Scientist: The binder covers a largely helical, hydrophobic surface on a protein annotated as trypsin, from an unclassified Cellvibrio.

The target sequence, possibly a single domain, is MGISTRCYWLAFAMLAGFIGWIIYQADTGEKIRLFLLVESFPLGDKLGHLWLYGALAFLLNLSLKLRKYHFHYLSIYRGSLFVLVFAIAEELSQQFFVTRTLDAGDLIADAIGIAIAEFLLRRKPAQE

The starting design, a 63-residue minibinder, is DKELIKSAIKEMKEELKDEDDEYSKMIRATSDRADTAVDRGDIEAAMMNLHGVAQIVILAALQ

This is the structural model for those sequences.
């Protein structure tokens, strides 16, 4: 099927809404069914970070038609940078909640997910 | 917010209304489950199905 840019924006909004809802439930200490599942196996929260932020970056980049920023010999998709900044901000915000702690492993998982999204998208034709 | 979730579902279904491939069918089915979950007040189920729609779009984009 030919996937429209509007379809990518809608999917991004649905995923972003899901992530925002997850963060809200975590910040308020709610034990939703998803948290119980994630906590039932090792590295569940790291895999969740990798998946959610990777998927978010993937969809945002397609919504932005694969536009990039260029820094010397490097380039990064604009959506990847925006999601990375959000991930850093979200991680820093955790220090304001007694039930949460700063964890560099979470940010590393986020970065890996975003890097995977970058890799997969670079195998597609350039969109300018 | 129930209204925002339903609006997103409506817009996604409208965007795909004339599509008949397997991914579009899965998106519509998952969107319908999210809509039903909102109607019964199960926000967790609704949000899980919205995540599911996003997953299906990602899978379709990877084909």
């Amino acid at each position: 099927m030919g996937i429209s840019t509007r379809c990518y924006w809608l999917a991004f909004a649905m995923l972003a809404g899901f992530i925002g809802w997850i963060i809200y439930q975590a910040d308020t200490g709610e034990k939703i069914r998803l948290f119980l599942l994630v906590e039932s196996f090792p590295l569940g929260d790291k895999l969740g970070h990798l998946w959610l932020y990777g998927a978010l970056a993937f969809l945002l980049n397609l919504s932005l038609k694969l536009r990039k920023y260029h820094f010397h010999y490097l380039s990064i998709y604009r959506g990847s940078l925006f999601v990375l900044v959000f991930a850093i901000a979200e991680e820093l915000s955790q220090q304001f909640f007694v039930t949460r702690t700063l964890d560099a492993g979470d940010l590393i998982a986020d970065a890996i997910g975003i890097a995977i999204a970058e890799f997969l998208l670079r195998r597609k034709p350039a969109q300018e | 917010d129930k209204e925002l979730i339903k609006s997103a579902i409506k817009e996604m279904k409208e965007e795909l209304k004339d599509e008949d491939d397997e991914y579009s069918k899965m998106i519509r089915a998952t969107s319908d489950r999210a809509d039903t979950a909102v109607d019964r007040g199960d926000i967790e189920a609704a949000m899980m199905n919205l995540h599911g729609v996003a997953q299906i779009v990602i899978l379709a984009a990877l084909q």

How does it sit there?

Colleague: Its first and third helices supply most of the contact, with nonpolar side chains against the target's helices and acidic ones beside the target's Arg6 and Arg33. All structures and binding effects here are computed, not measured.

Scientist: What does the first step, Glu11Gln/Leu50Glu/Ile58Phe/Ala61Thr, do?

Colleague: The modelled interaction gets much weaker, so the start stays. The salt bridge to the target's Arg6 becomes a hydrogen bond, binder position 58 loses the target's Ala55 and Leu59, and Glu50 puts a charge against the target's nonpolar Met14. Any of these could contribute.

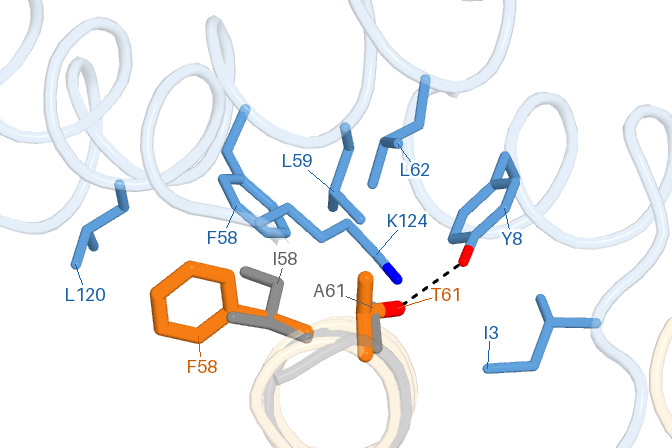
Ala61Thr and Ile58Phe, old side chains gray and new ones orange, with target residues including Tyr8, Phe58 and Leu59 in blue. These views use one predicted model apiece and draw its polar contacts as dashes; the text goes by what most predictions agree on, which may be fewer bonds.

Scientist: And Ser24Gln, in the second helix?

Colleague: It weakens the modelled interaction and is dropped. Ser24 only grazes the target's Met1, and glutamine finds no lasting partner. The binder's Val57 also leaves the target's Cys7, but such small changes hardly explain the result.

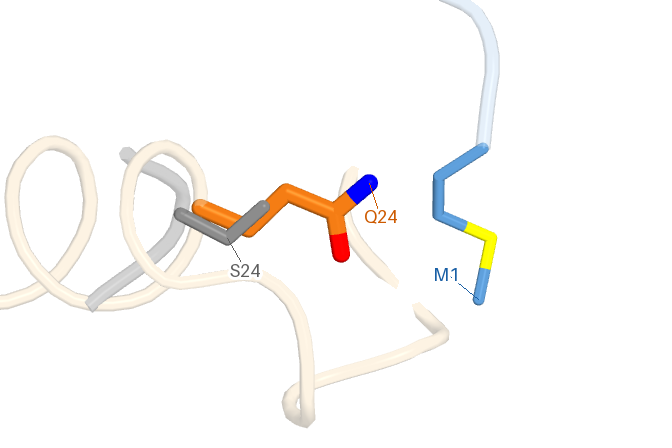
Ser24Gln beside the target's Met1.

Scientist: What about Leu50Phe, in the third helix?

Colleague: The modelled interaction stays about level, so leucine remains. Either side chain rests against the target's Met14, which seems to accept aliphatic and aromatic partners alike.

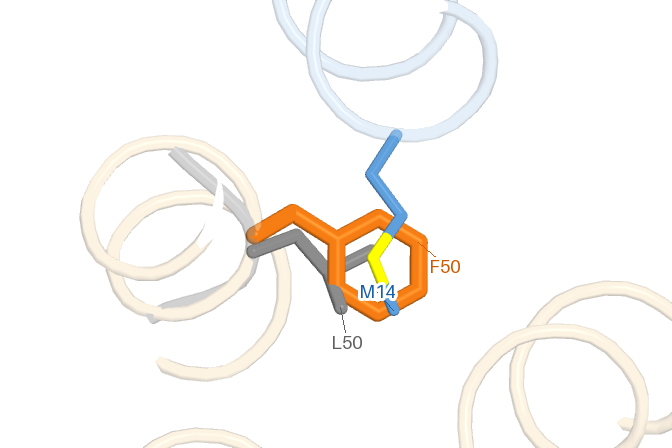
Leu50Phe with the target's Met14.

Scientist: How does Met12Val/Asp42Ser/Leu50Glu/Gln55His fare?

Colleague: The modelled interaction is far weaker, with no reliable placement of the binder, and the swaps are discarded. In the start, Met12 spans the target's Cys7, Leu10, Ala11 and Met14, and Asp42 pairs with its Arg33. A short valine and an uncharged serine might forfeit those contacts, but the new ones are unknown.

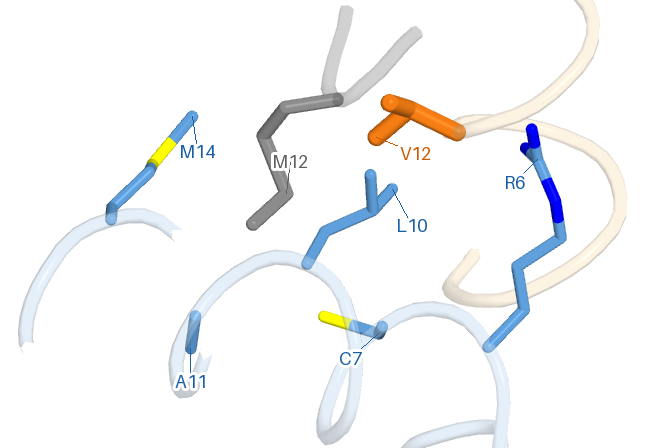
Met12Val, laid onto the earlier design's pose, near the target's Cys7, Leu10, Ala11 and Met14.

Scientist: What happens with Ile9Leu/Glu15Asp/Asp21Ser/Ile27Val?

Colleague: The modelled interaction weakens, leaving the start in place. Asp15 keeps the hydrogen bond to the target's Ser4 but loses the salt bridge to Arg6, perhaps for lack of reach. Binder positions 21 and 27 also let go of the target's Met1, so the cause may be shared.

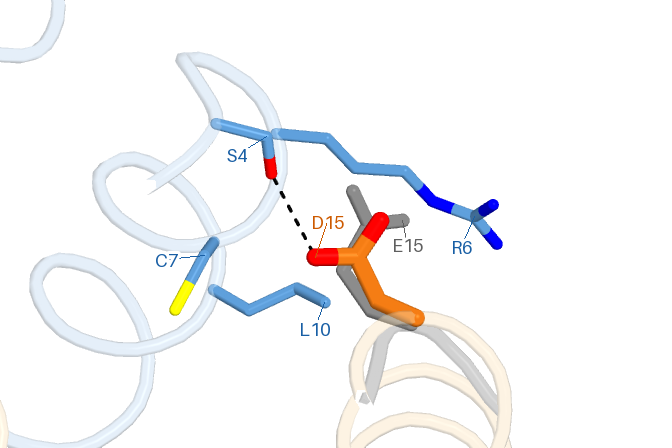
Glu15Asp with the target's Ser4, Arg6 and Cys7.

Scientist: And Ala8Pro, in the first helix?

Colleague: The modelled interaction gets stronger, making this the best design so far. Alanine only brushes the target's Met14, whereas the proline ring settles against it. That added nonpolar contact may be the reason, though proline usually strains a helix and some contacts with the target's Cys7 and Ala11 disappear.

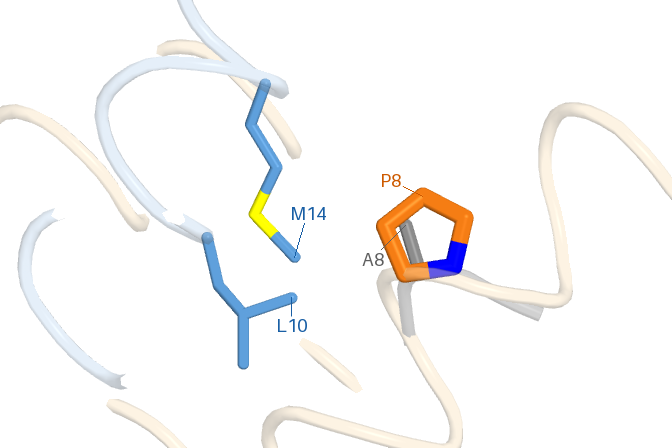
Ala8Pro near the target's Leu10 and Met14.

Scientist: With Pro8 carried forward, what does His51Phe do?

Colleague: It leaves the modelled interaction much the same and isn't kept. Histidine touches the target's Phe18 and hydrogen-bonds to its Trp51. Phenylalanine gives up that bond but also reaches the target's Leu15 and Leu52, while the binder's Gln55 bonds to Trp51 instead, possibly an even trade.

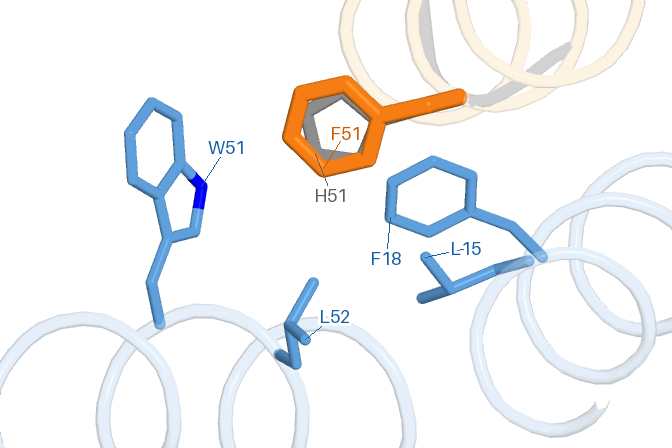
His51Phe among the target's Leu15, Phe18, Trp51 and Leu52.

Scientist: What about Gln55Asn?

Colleague: There is no real change in the modelled interaction, so glutamine stays. The shorter amide adds a hydrogen bond to the target's Trp51, but the binder's His51 loses its packing against that ring, which may offset it.

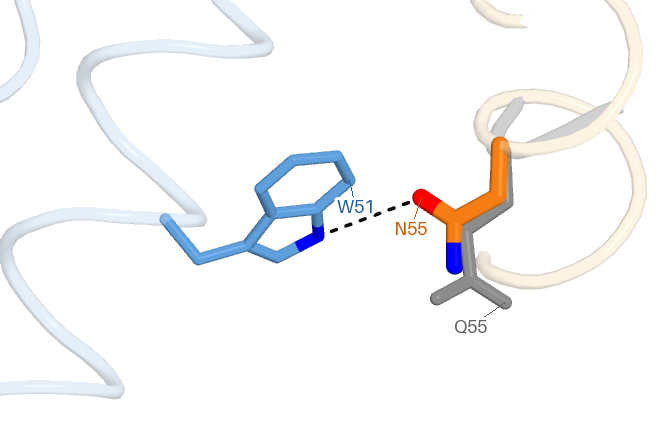
Gln55Asn beside the target's Trp51.

Scientist: And Glu11Asp/Asp21Gln/Val57Leu/Ala60Ser?

Colleague: The modelled interaction becomes much weaker, and none is kept. Asp11 still forms the salt bridge to the target's Arg6. Binder position 21 loses the target's Met1, and Leu57 trades the target's Tyr8 for Ile3. The longer leucine may fit poorly, but these contacts don't settle it.

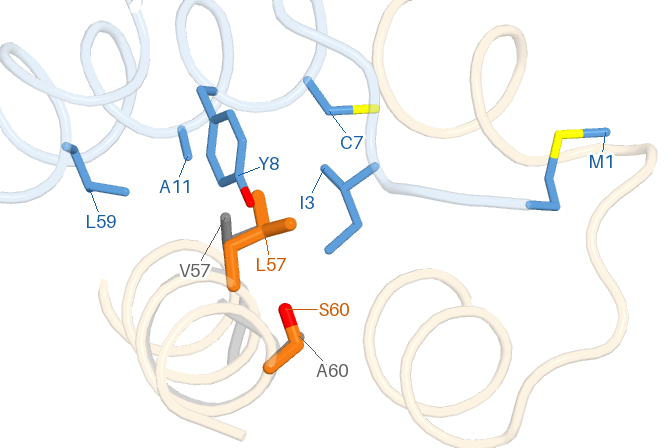
Val57Leu and Ala60Ser near the target's Ile3, Tyr8 and Ala11.

Scientist: What does Ala60Glu do?

Colleague: The modelled interaction holds roughly steady, and alanine remains. Glutamate lies against the target's Ile3, which alanine only skims, while the binder's Ala61 loses the target's Tyr8. This peripheral position seems to tolerate charge.

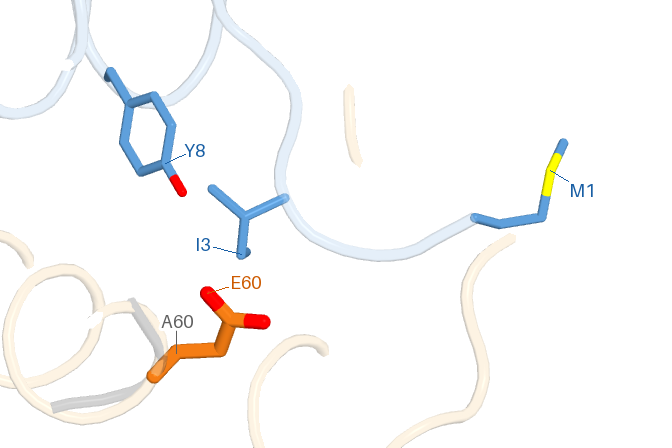
Ala60Glu near the target's Met1, Ile3 and Tyr8.

Scientist: How about Pro8Ile/Met47Leu/Leu50Tyr/Val57Glu?

Colleague: They weaken the modelled interaction greatly, leaving no dependable pose, and are set aside. They remove the proline beside the target's Met14 and put a charge where valine meets the target's Tyr8 and Ala11. Burying a carboxylate is generally costly, though no swap is isolated here.

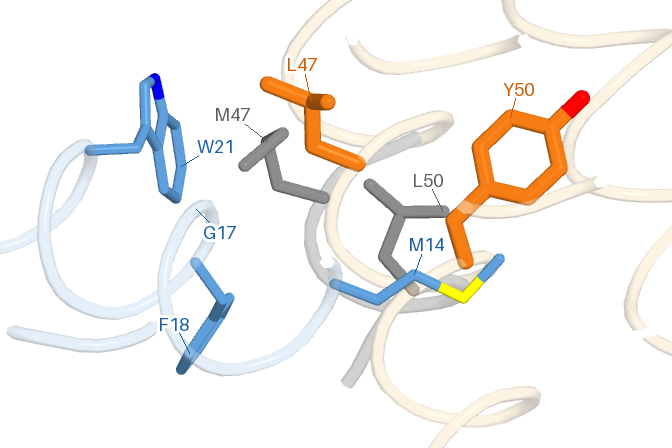
Met47Leu and Leu50Tyr, laid onto the earlier design's pose, near the target's Met14, Phe18 and Trp21.

Scientist: And Asp1Ser/Arg28Lys/Leu50Phe/His51Phe?

Colleague: The modelled interaction strengthens, and this becomes the best design so far. Phe50 keeps leucine's contact with the target's Met14. Phe51 meets the target's Phe18 and Trp51 and adds Leu52, while the binder's Gln55 takes over the hydrogen bond to Trp51. Binder positions 1 and 28 have no lasting target contact before or after. Each phenylalanine alone made little difference, so the gain belongs to the combination.

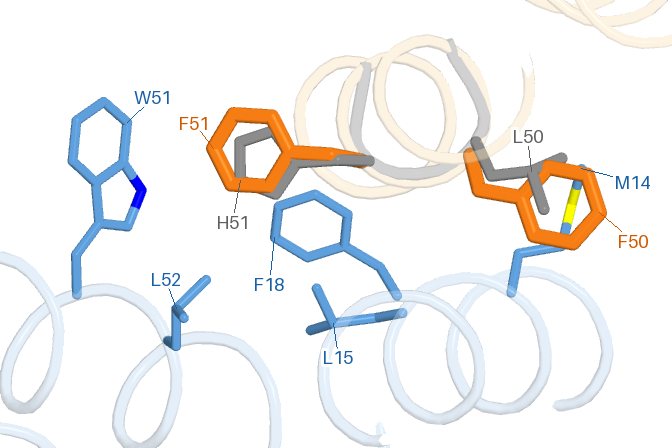
His51Phe and Leu50Phe with the target's Met14, Phe18, Trp51 and Leu52.

Scientist: On that design, what does Glu44Gln do?

Colleague: The modelled interaction is essentially unchanged, so glutamate stays. Glutamine still touches the target's Trp21 but loses the salt bridge and backbone hydrogen bond to its Arg33, suggesting those links add little.

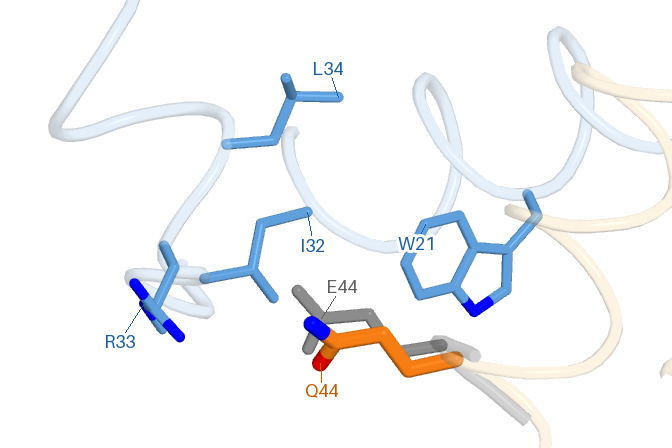
Glu44Gln near the target's Trp21 and Arg33.

Scientist: And Met48Phe?

Colleague: It hardly shifts the modelled interaction and isn't adopted. The ring keeps methionine's contact with the target's Phe18 and adds Leu34, so there seems to be room here but little to gain.

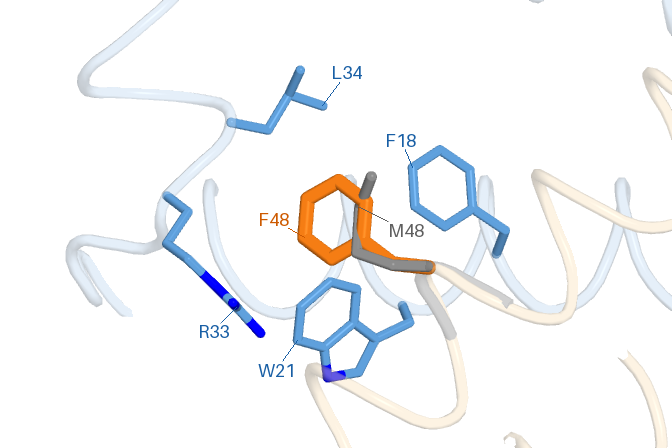
Met48Phe with the target's Phe18 and Leu34.

Scientist: What about Ser24Phe?

Colleague: The modelled interaction comes out about equal, so serine remains. Phenylalanine leans on the target's Met1 and Ile3, where serine only grazes Met1. Covering more of this terminal loop apparently brings little.

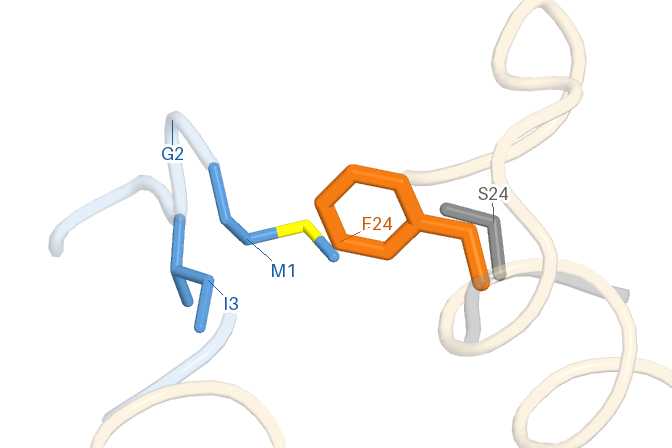
Ser24Phe beside the target's Met1 and Ile3.

Scientist: How does Glu11Arg/Asp21Ile/Tyr23Phe/Ile58Trp fare?

Colleague: A much weaker modelled interaction results, and the swaps are dropped. Arg11 loses the salt bridge and brings a like charge near the target's Arg6. Binder positions 21 and 23 leave the target's Met1. Trp58 keeps isoleucine's partners and adds the target's Trp51, but the binder's Ala61 loses the target's Phe58. Repulsion and crowding are both plausible.

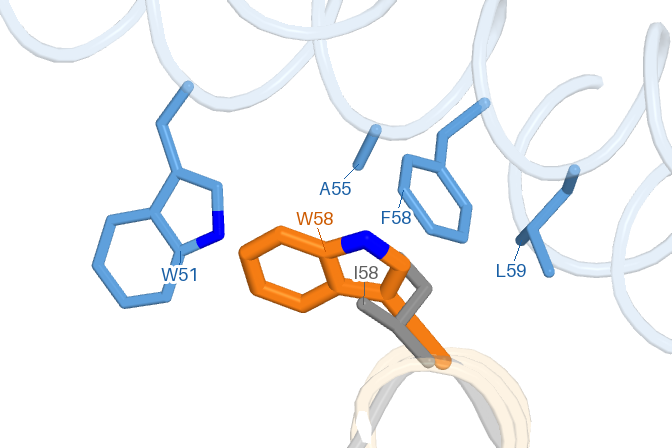
Ile58Trp among the target's Trp51, Ala55, Phe58 and Leu59.

Scientist: And Ser24Leu/Phe51Tyr/Ala54Trp/Ile58Val?

Colleague: The modelled interaction weakens sharply, so the best design so far stands. Tyr51 hydrogen-bonds to the target's Trp51 but loses Leu52, and Val58 no longer reaches the target's Ala55. Trp54 extends beyond the target's Leu15 to Ala11, Trp51 and Ala55, yet may be too bulky for a place alanine occupied.

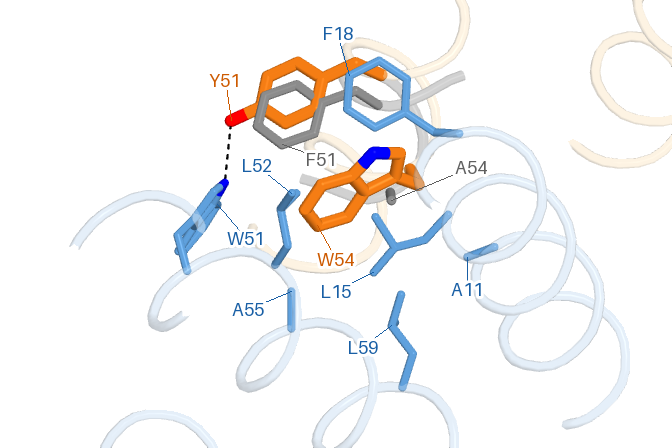
Ala54Trp and Phe51Tyr near the target's Ala11, Leu15, Trp51 and Leu52.

Scientist: What about Glu11Gln/Met12Leu/Leu16Phe/Ala54Glu?

Colleague: The modelled interaction ends up far weaker, and none carries forward. Gln11 reduces the salt bridge with the target's Arg6 to a hydrogen bond, and Leu12 trades the target's Cys7 and Ala11 for Met14. Glu54 bonds to the backbone of the target's Leu15 but sits among nonpolar side chains, a possible cost.

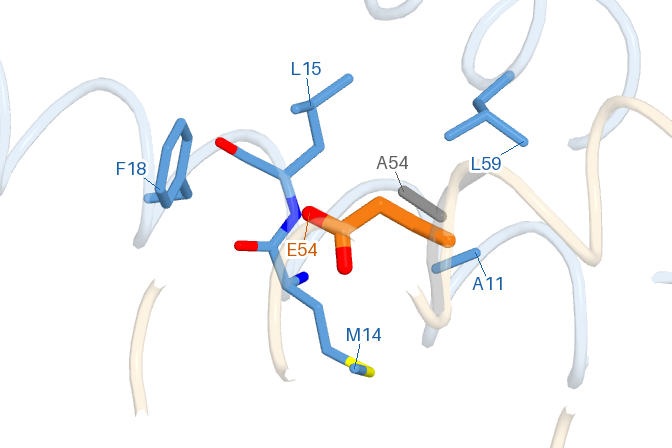
Ala54Glu with the target's Ala11, Met14 and Leu15.

Scientist: And Met47Leu?

Colleague: Little changes in the modelled interaction, so methionine stays. Leucine keeps the target's Trp21 but loses Phe18, a contact that seems dispensable here.

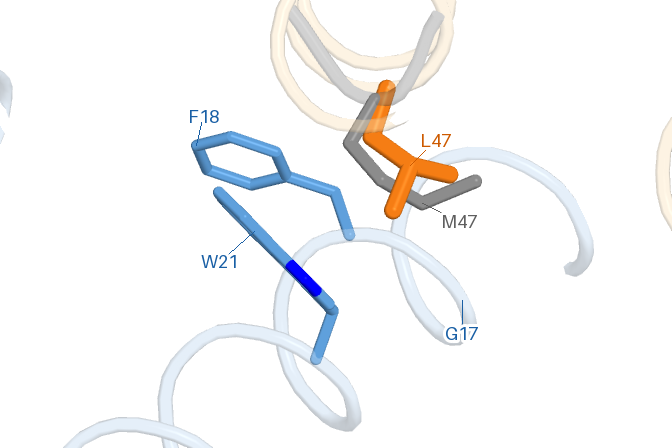
Met47Leu near the target's Phe18 and Trp21.

Scientist: Which design is best overall?

Colleague: The one carrying Asp1Ser/Ala8Pro/Arg28Lys/Leu50Phe/His51Phe. Its modelled interaction is much stronger than the start's, and its interface is predicted with confidence.

Its sequence is SKELIKSPIKEMKEELKDEDDEYSKMIKATSDRADTAVDRGDIEAAMMNFFGVAQIVILAALQ

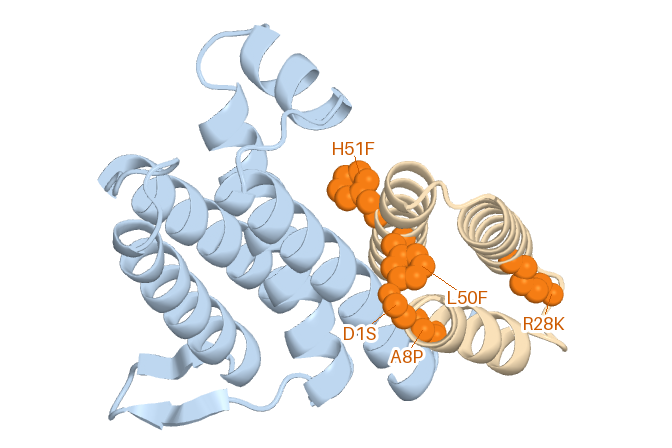
The final complex, target pale blue and binder pale orange, with side chains that differ from the start as orange spheres.

Scientist: So what does this target want from a binder?

Colleague: The predictions favor a mostly nonpolar face. The binder's Pro8, Phe50 and Val53 cover the target's Met14, and Met12 lies along its Cys7, Leu10 and Ala11. The binder's Phe51 meets the target's Phe18, Trp51 and Leu52, with an amide at binder position 55 bonding to that tryptophan. Small Ala54 and branched Val57 and Ile58 continue the face along the third helix.

They also favor keeping the binder's Glu11 and Glu15 beside the target's Arg6, while the charge at binder position 44 seems optional and positions 47 and 48 accept other nonpolar side chains. Avoid glutamine at binder position 24 and, more tentatively, charge at 50, 54 or 57, arginine at 11, and large rings at 54 or 58. Those tentative warnings come only from combined swaps, so each remains an inference.